Redesigning a minibinder for phage endonuclease I

The starting design is a 63-residue minibinder that lays two helices against phage endonuclease I from Campylobacterales.

The target sequence: MTSNKNSKGEGLRSGFEVRLTNELARRGVAYEYEAIRIPYTPKSVRHYVPDLILENGIIIEIKGRFTSADRQKHKYIKQCYPDLDIRFVFQRSTQKLSKTSQTTYAKWCETNGFKYNDGYIPLSWAKEPKNETNLIHIQHWRRQK

The starting binder: MTRLQKARRIIATLQRPIGTTEEIARDDPGQLAEALALLRSLRRFLAKVQVMAREAAEAERRQ

Folding the sequences together gives this model.
């Protein structure tokens, strides 16, 4: 049980997720939390449950820590589904990948072709036209109860 | 991209996860059941998108 409930009564995994989803709700931006389960196959069958999907099909991954396992996961997902629009929202995108690295989370995203933002979900992302490709995938990968 | 172009692109890109899942089913007995279930799901997805592509192509011919 998490103590992280947002204004819609959803149990989230962090205070950062609570803050971001409350802001979406306040602005009247529709979203679904952990609604899809996308398979990917790095010599094994794996699954990815995105944190949020927006009504227009944008997939959002919310990260405080962005580990090497997380980064490898998203590389494999991009190999399987290169046209999926998955975006990151970091607590602090200027954090370095490791204590010995000069590469930040932001630089990693730029290098690997991922859109990202620091600290909040841009309202402009919710106002983008429907991403039909993402929506087709979302419809197929919906989680069953 | 047009709806037809988007559908065709999805058909093309699904070939890779289908192929890798087939390899897992062949090569890893410990994952056979899960790989076969995923193959069925991926093939259903492919079939649905193929229908979408046919409908989009027909709609373009009527314009």
């Amino acid at each position: 049980m998490t103590s992280n409930k947002n204004s819609k009564g959803e149990g989230l995994r962090s205070g950062f997720e609570v803050r971001l989803t409350n802001e979406l709700a306040r602005r009247g931006v529709a979203y679904e939390y952990e609604a899809i389960r996308i398979p990917y196959t790095p010599k094994s069958v794996r699954h990815y449950v995105p944190d949020l999907i927006l009504e227009n099909g944008i997939i959002i991954e919310i990260k405080g820590r962005f580990t090497s396992a997380d980064r490898q996961k998203h590389k494999y997902i991009k190999q399987c589904y290169p046209d999926l629009d998955i975006r990151f929202v970091f607590q602090r995108s200027t954090q370095k990948l490791s204590k010995t690295s000069q590469t930040t989370y932001a630089k990693w995203c730029e290098t690997n072709g991922f859109k990202y933002n620091d600290g909040y979900i841009p309202l402009s992302w919710a106002k983008e036209p429907k991403n039909e490709t993402n929506l087709i995938h979302i419809q197929h990968w919906r989680r069953q109860k | 991209m047009t709806r037809l172009q988007k559908a065709r692109r999805i058909i093309a890109t699904l070939q890779r996860p289908i192929g890798t899942t087939e390899e897992i089913a062949r090569d890893d007995p410990g994952q056979l059941a899960e790989a076969l279930a995923l193959l069925r799901s991926l093939r259903r997805f492919l079939a649905k998108v193929q229908v979408m592509a046919r409908e989009a192509a027909e709609a373009e011919r009527r314009q």

Nothing here is measured in a lab: the structures and the effect of every swap are computer predictions.

The binder's first helix runs from salt bridges with target Glu132 and Asp83, past target Cys80 and Tyr81, to the loop holding target Thr41 and Ser44. The second returns over target Val45 and Pro39 to a target helix bearing Ile136, His137, His140 and Trp141. Each round makes swaps in the binder's parent sequence, the best design up to that point.

1. What happens with leucine in place of Arg16, lysine in place of Ser41 and histidine in place of Phe45? The result is a large predicted loss. In the parent, Arg16 rests on target Gln79, Ser41 hydrogen-bonds to target His140, and Phe45 lies against target Ile136, His137, His140 and Trp141. The variant has no reliable placement, so the cause stays open.

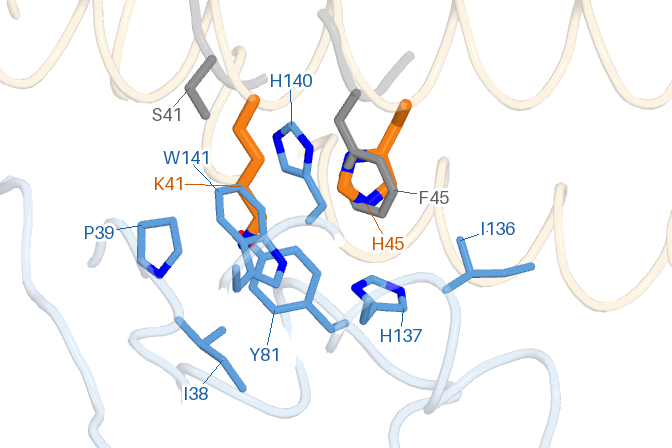
Histidine for Phe45 and lysine for Ser41, overlaid on the earlier pose near target His137, His140 and Trp141, with old side chains gray, new ones orange and target residues blue. These views use one predicted model apiece and draw its polar contacts as dashes; the text goes by what most predictions agree on, which may be fewer bonds.

2. How does valine fare in place of Glu34? It brings a large predicted loss. Glu34 leans on target Val45, but with valine the model cannot settle on a binding position. A short, branched side chain may lack reach or sit poorly in the second helix.

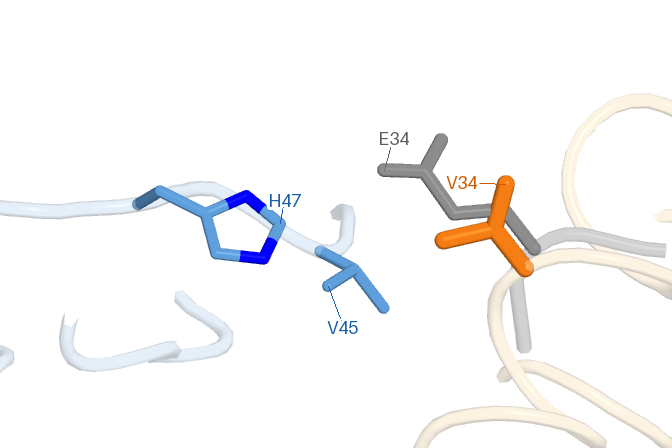
Valine for Glu34, beside target Val45 and His47.

3. What about leucine in place of Arg3, with histidines in place of Leu42 and Phe45? The prediction is essentially unchanged, and the parent stays. The Arg3 salt bridge to target Glu132 goes, as does the Leu42 contact with target Trp141. His45 also leaves Trp141 but hydrogen-bonds to target His137, which may compensate.

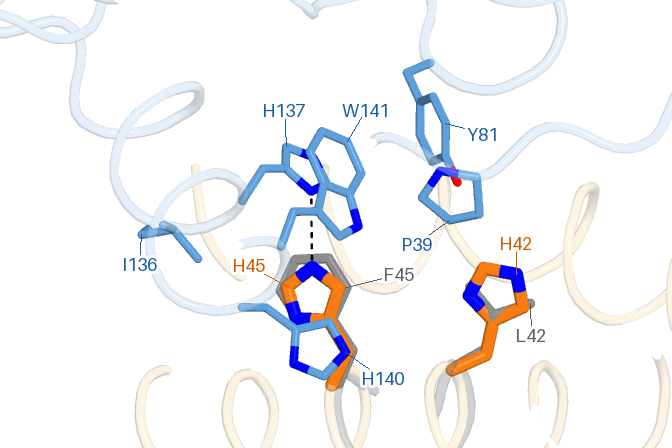
Histidines for Phe45 and Leu42, among target Pro39, His137 and Trp141.

4. Does arginine in place of Leu32 matter? Yes, it gives a predicted gain and joins the parent sequence. Neither side chain at this second-helix position touches the target consistently, so contacts do not explain the result.

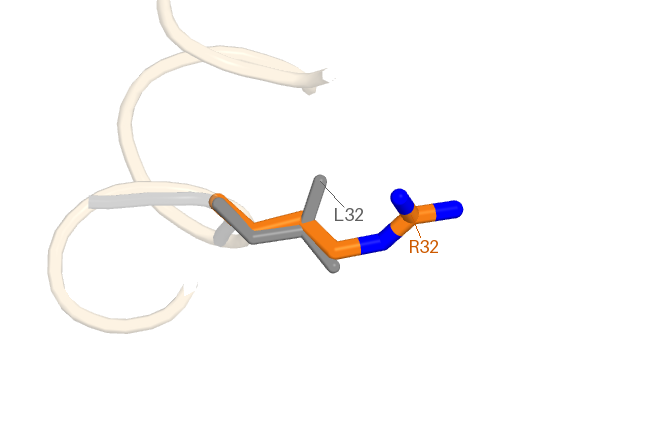
Arginine for Leu32, with no target residue near enough to draw.

5. What comes of arginine in place of Lys6, glutamine in place of Pro17, glutamate in place of Gln31 and alanine in place of Val51? Together they make a predicted gain, and all are kept. Pro17 only grazes the target in the parent, whereas Gln17 hydrogen-bonds to target Tyr81 and the backbone of target Pro39. Removing proline may also steady the first helix. Arg6 trades a salt bridge with target Glu132 for packing against it and a hydrogen bond to target Thr133. Glu31 preserves its predecessor's contacts, and position 51 has no lasting ones. No single swap can take the credit.

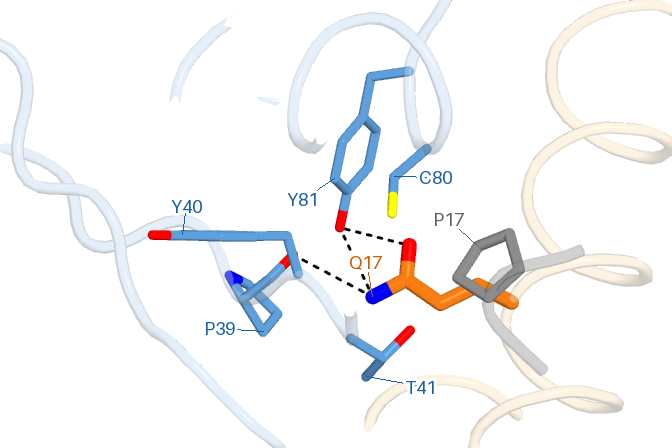
Glutamine for Pro17, near target Pro39, Cys80 and Tyr81.

6. And glutamate in place of Arg8, valine in place of Thr21 and tyrosine in place of Phe45? This set is a predicted gain and carries forward. Tyr45 keeps the ring's packing while its hydroxyl adds hydrogen bonds to target His137, including its backbone. Val21 settles against target Thr41, which Thr21 only brushes, and position 8 makes no regular contact. The added bonds and packing plausibly help, though their shares are unknown.

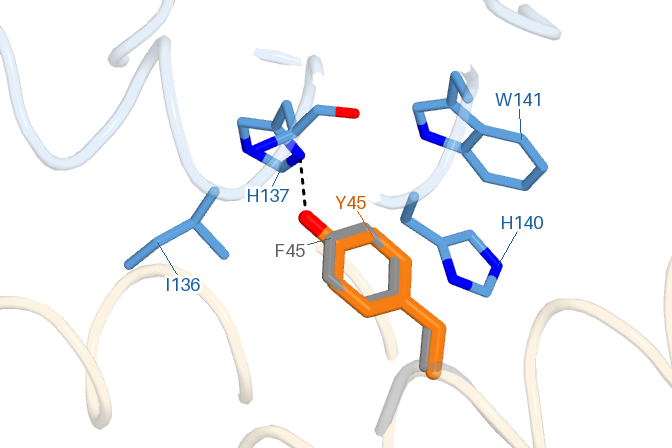
Tyrosine for Phe45, against target Ile136, His137, His140 and Trp141.

7. What does glutamate do in place of Leu38? It causes a large predicted loss. Leu38, on the second helix, spans target Pro39, Val45 and Trp141. Glutamate loses the tryptophan, and binder Gln17 loses both hydrogen bonds. A charge probably suits this nonpolar patch poorly.

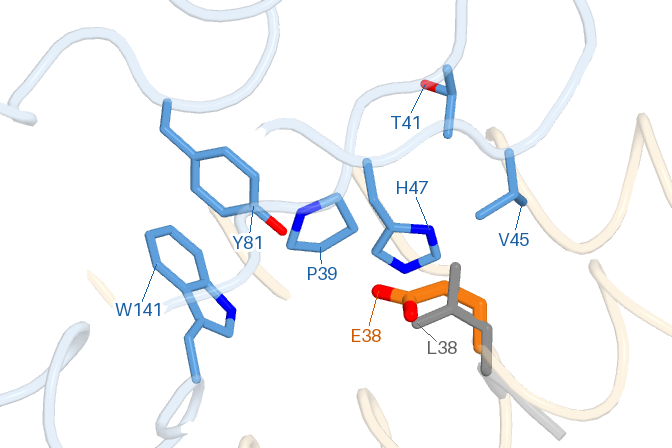
Glutamate for Leu38, among target Pro39, Val45 and Trp141.

8. How do methionine in place of Glu31, leucine in place of Ala35 and glutamate in place of Leu42 work together? They produce a large predicted loss. Leu35 adds packing on target Val45, but Met31 gives up the hydrogen bond to that residue's backbone and the contact with target Ser44. Glu42 also leaves target Trp141. Either retreat could outweigh the new packing.

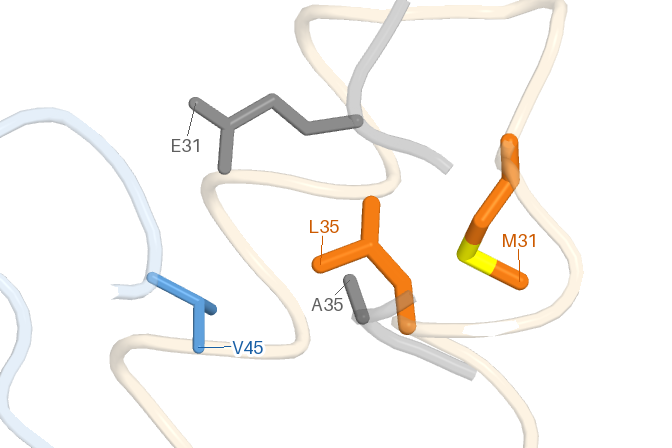
Methionine for Glu31 and leucine for Ala35 near target Val45, with the old binder overlaid on the new pose.

9. What follows from arginine in place of Glu8, asparagine in place of Gln17 and phenylalanine in place of Tyr45? A predicted loss follows. Phe45 still packs but cannot make the hydroxyl's bonds to target His137. Asn17 bonds to the backbone of target Cys80, abandoning target Pro39 and Tyr81, while position 8 again has no steady partner.

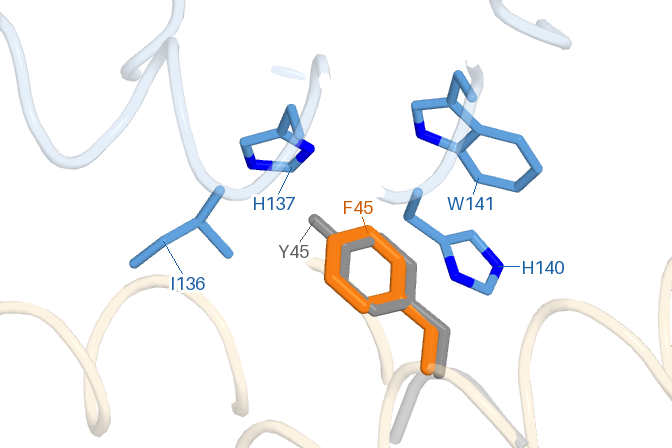
Phenylalanine for Tyr45, against target Ile136, His137, His140 and Trp141.

10. What about asparagine in place of Gln17 by itself? The predicted loss is large. The amide again turns to target Cys80, suggesting that one carbon less leaves it too short to bridge target Pro39 and Tyr81. The contacts do not explain why the same swap costs less in round 9's combination.

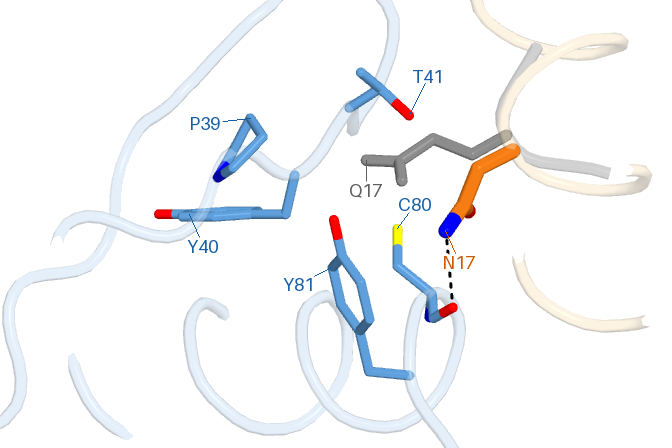
Asparagine for Gln17, near target Pro39, Cys80 and Tyr81.

11. And glutamate in place of Gln17? This too is a large predicted loss. Glu17 bonds to target Thr41 and rests on target Cys80, losing both of glutamine's bonds. It has the length but lacks the amide hydrogen to donate to a backbone carbonyl, so the site appears to need both.

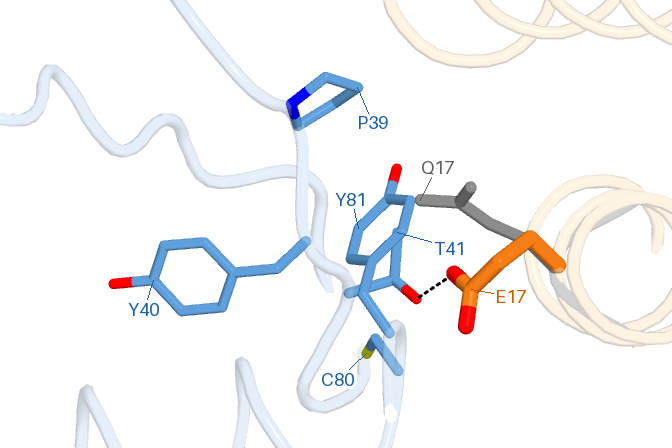
Glutamate for Gln17, near target Pro39, Thr41 and Tyr81.

12. What is the effect of alanine in place of Leu42? The model returns a predicted loss. Leucine reaches from the second helix to target Trp141, and alanine has no stable contact. Bulk probably helps here, although round 3 shows that leucine can be replaced when other swaps accompany it.

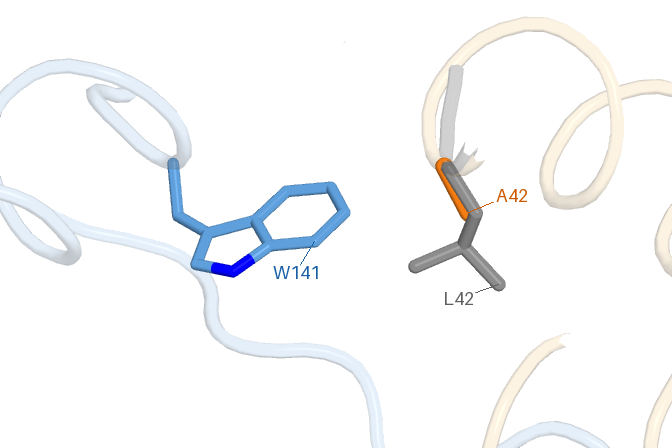
Alanine for Leu42, beside target Trp141.

13. How about aspartate in place of Gln17, leucine in place of Ile24 and glutamine in place of Glu31? The trio gives a large predicted loss. No dependable complex emerges to show what becomes of the parent's contacts, including Ile24 against target Lys43 and Ser44. Aspartate is a likely suspect, being both short like asparagine and charged like glutamate.

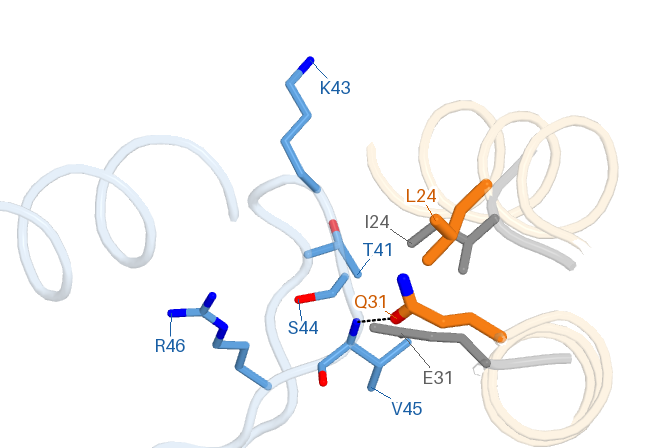
Leucine for Ile24 and glutamine for Glu31, along target Lys43, Ser44 and Val45.

14. What happens with histidine in place of Thr20, methionine in place of Ala35 and tyrosine in place of Leu38? A large predicted loss results. In the parent, Thr20 touches target Thr41, Ala35 skims target Val45 and Leu38 covers the nonpolar patch. All three replacements are bigger, so crowding is possible, but the variant's placement is too uncertain to tell.

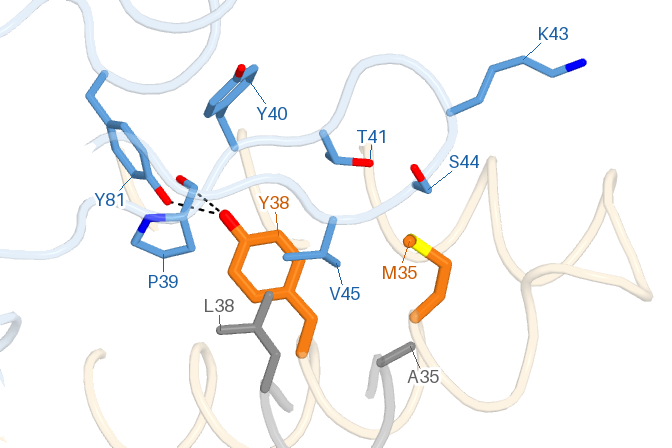
Tyrosine for Leu38 and methionine for Ala35, near target Pro39, Val45 and Tyr81.

15. Does glutamine in place of Glu34 change things? The prediction holds about level, and the parent keeps glutamate. Glutamine lies against target Val45 just as glutamate does. Read with round 2, this suggests that a long, unbranched stem matters more than the charge.

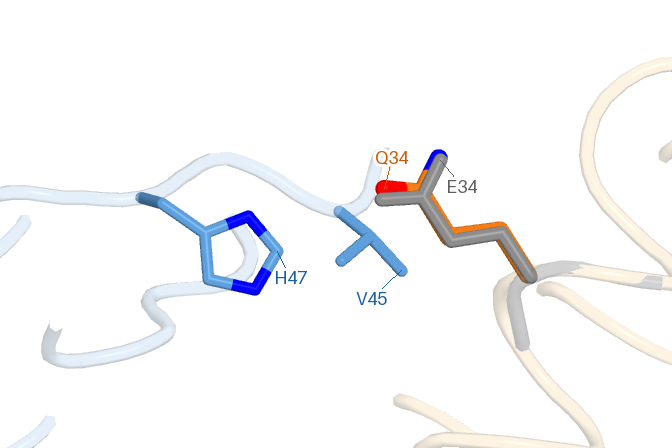
Glutamine for Glu34, beside target Val45 and His47.

16. What does asparagine do in place of Asp28? It earns a predicted gain and enters the parent sequence. Asp28, in the loop between the binder's helices, has no consistent target contact, and Asn28 only brushes target Lys43. So light a touch does not account for the gain.

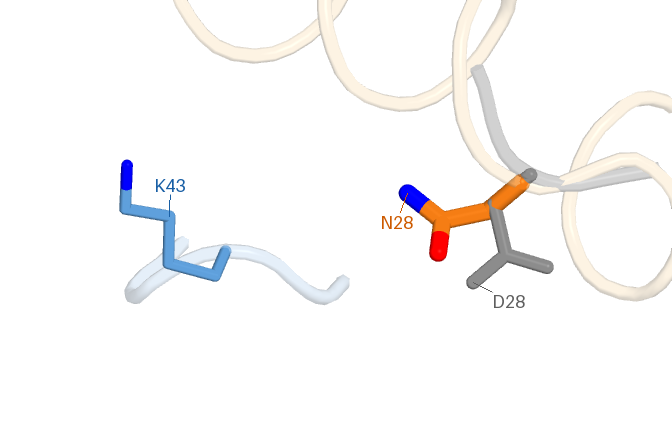
Asparagine for Asp28, near target Lys43.

17. How does alanine fare in place of Leu38? The outcome is a large predicted loss. Alanine still touches target Val45 but misses target Pro39 and Trp141. As with glutamate here, binder Gln17 loses its bond to target Pro39, hinting that leucine helps position the neighbouring helix too.

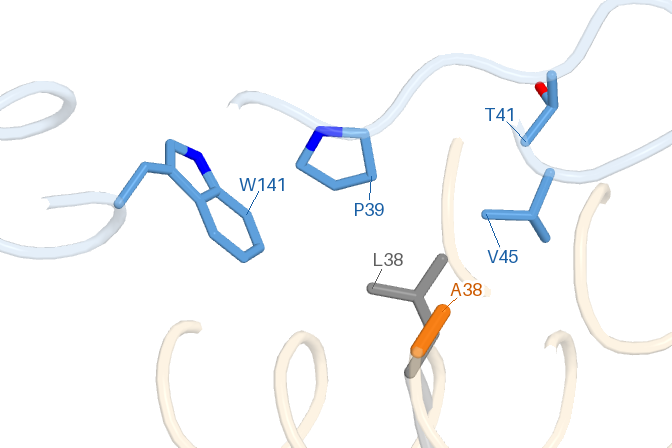
Alanine for Leu38, among target Pro39, Val45 and Trp141.

18. What comes of glutamate in place of Asn28, tyrosines in place of Glu31 and Glu34, and leucine in place of Lys48? They add up to a large predicted loss. Two bulky rings replace the glutamates along target Ser44 and Val45, and leucine cannot make Lys48's hydrogen bond to target His140. Without a trustworthy structure, the blame cannot be divided.

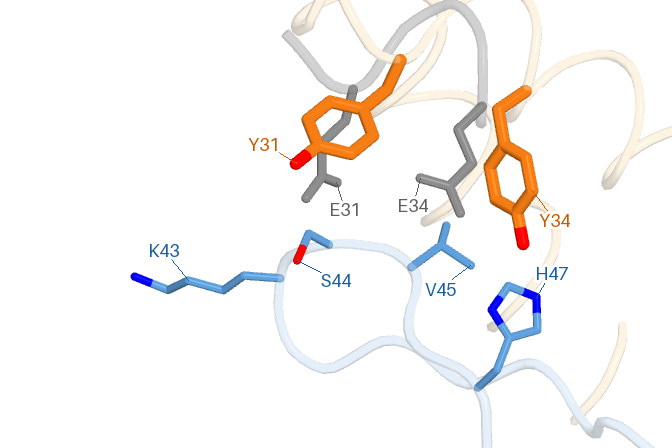
Tyrosines for Glu31 and Glu34, near target Ser44, Val45 and His47.

19. What about isoleucine in place of Glu31? It leads to a large predicted loss. Glu31 packs against target Ser44 and hydrogen-bonds to the backbone of target Val45, while isoleucine scarcely reaches either. Glutamine makes the same contacts as glutamate and methionine loses them, so a long side chain with a polar tip seems to be what fits.

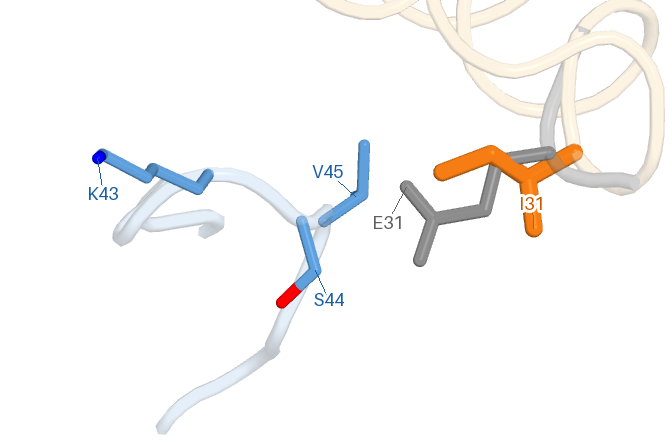
Isoleucine for Glu31, near target Lys43, Ser44 and Val45.

The best design comes from round 16 and includes the swaps from rounds 4, 5 and 6. It is a large predicted gain over the start, with a confidently modelled interface.

The final binder: MTRLQRAERIIATLQRQIGTVEEIARDNPGERAEALALLRSLRRYLAKVQAMAREAAEAERRQ

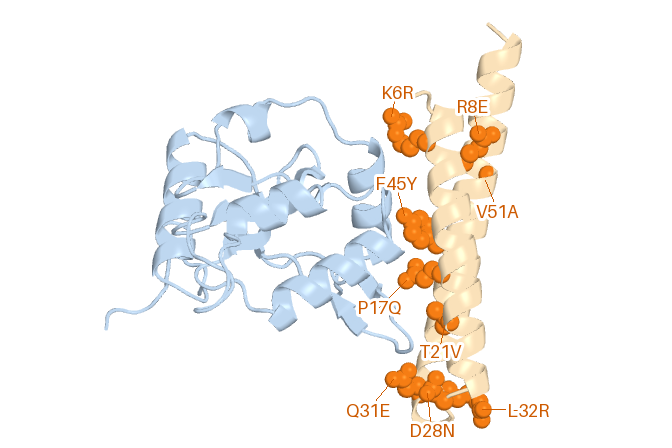
The whole final complex, with the target pale blue, the binder pale orange and side chains that differ from the start as orange spheres.

For this target, the predictions favor a nonpolar centre flanked by well-placed hydrogen bonds. Binder Leu38 covers target Pro39, Val45 and Trp141, with Leu42 supporting it at the tryptophan. Position 17 calls for glutamine to bridge target Pro39 and Tyr81, and positions 31 and 34 for long polar side chains along target Ser44 and Val45. Position 45 suits a ring against the target's histidine-bearing helix. Tyrosine adds bonds to target His137 there, though it is never tested alone. Arg32 and Asn28 are also favored, for reasons the contacts leave unclear.

The predictions argue against shortening or acidifying position 17, putting alanine or glutamate at 38, trimming 42 to alanine, and placing branched nonpolar residues such as isoleucine at 31 or valine at 34.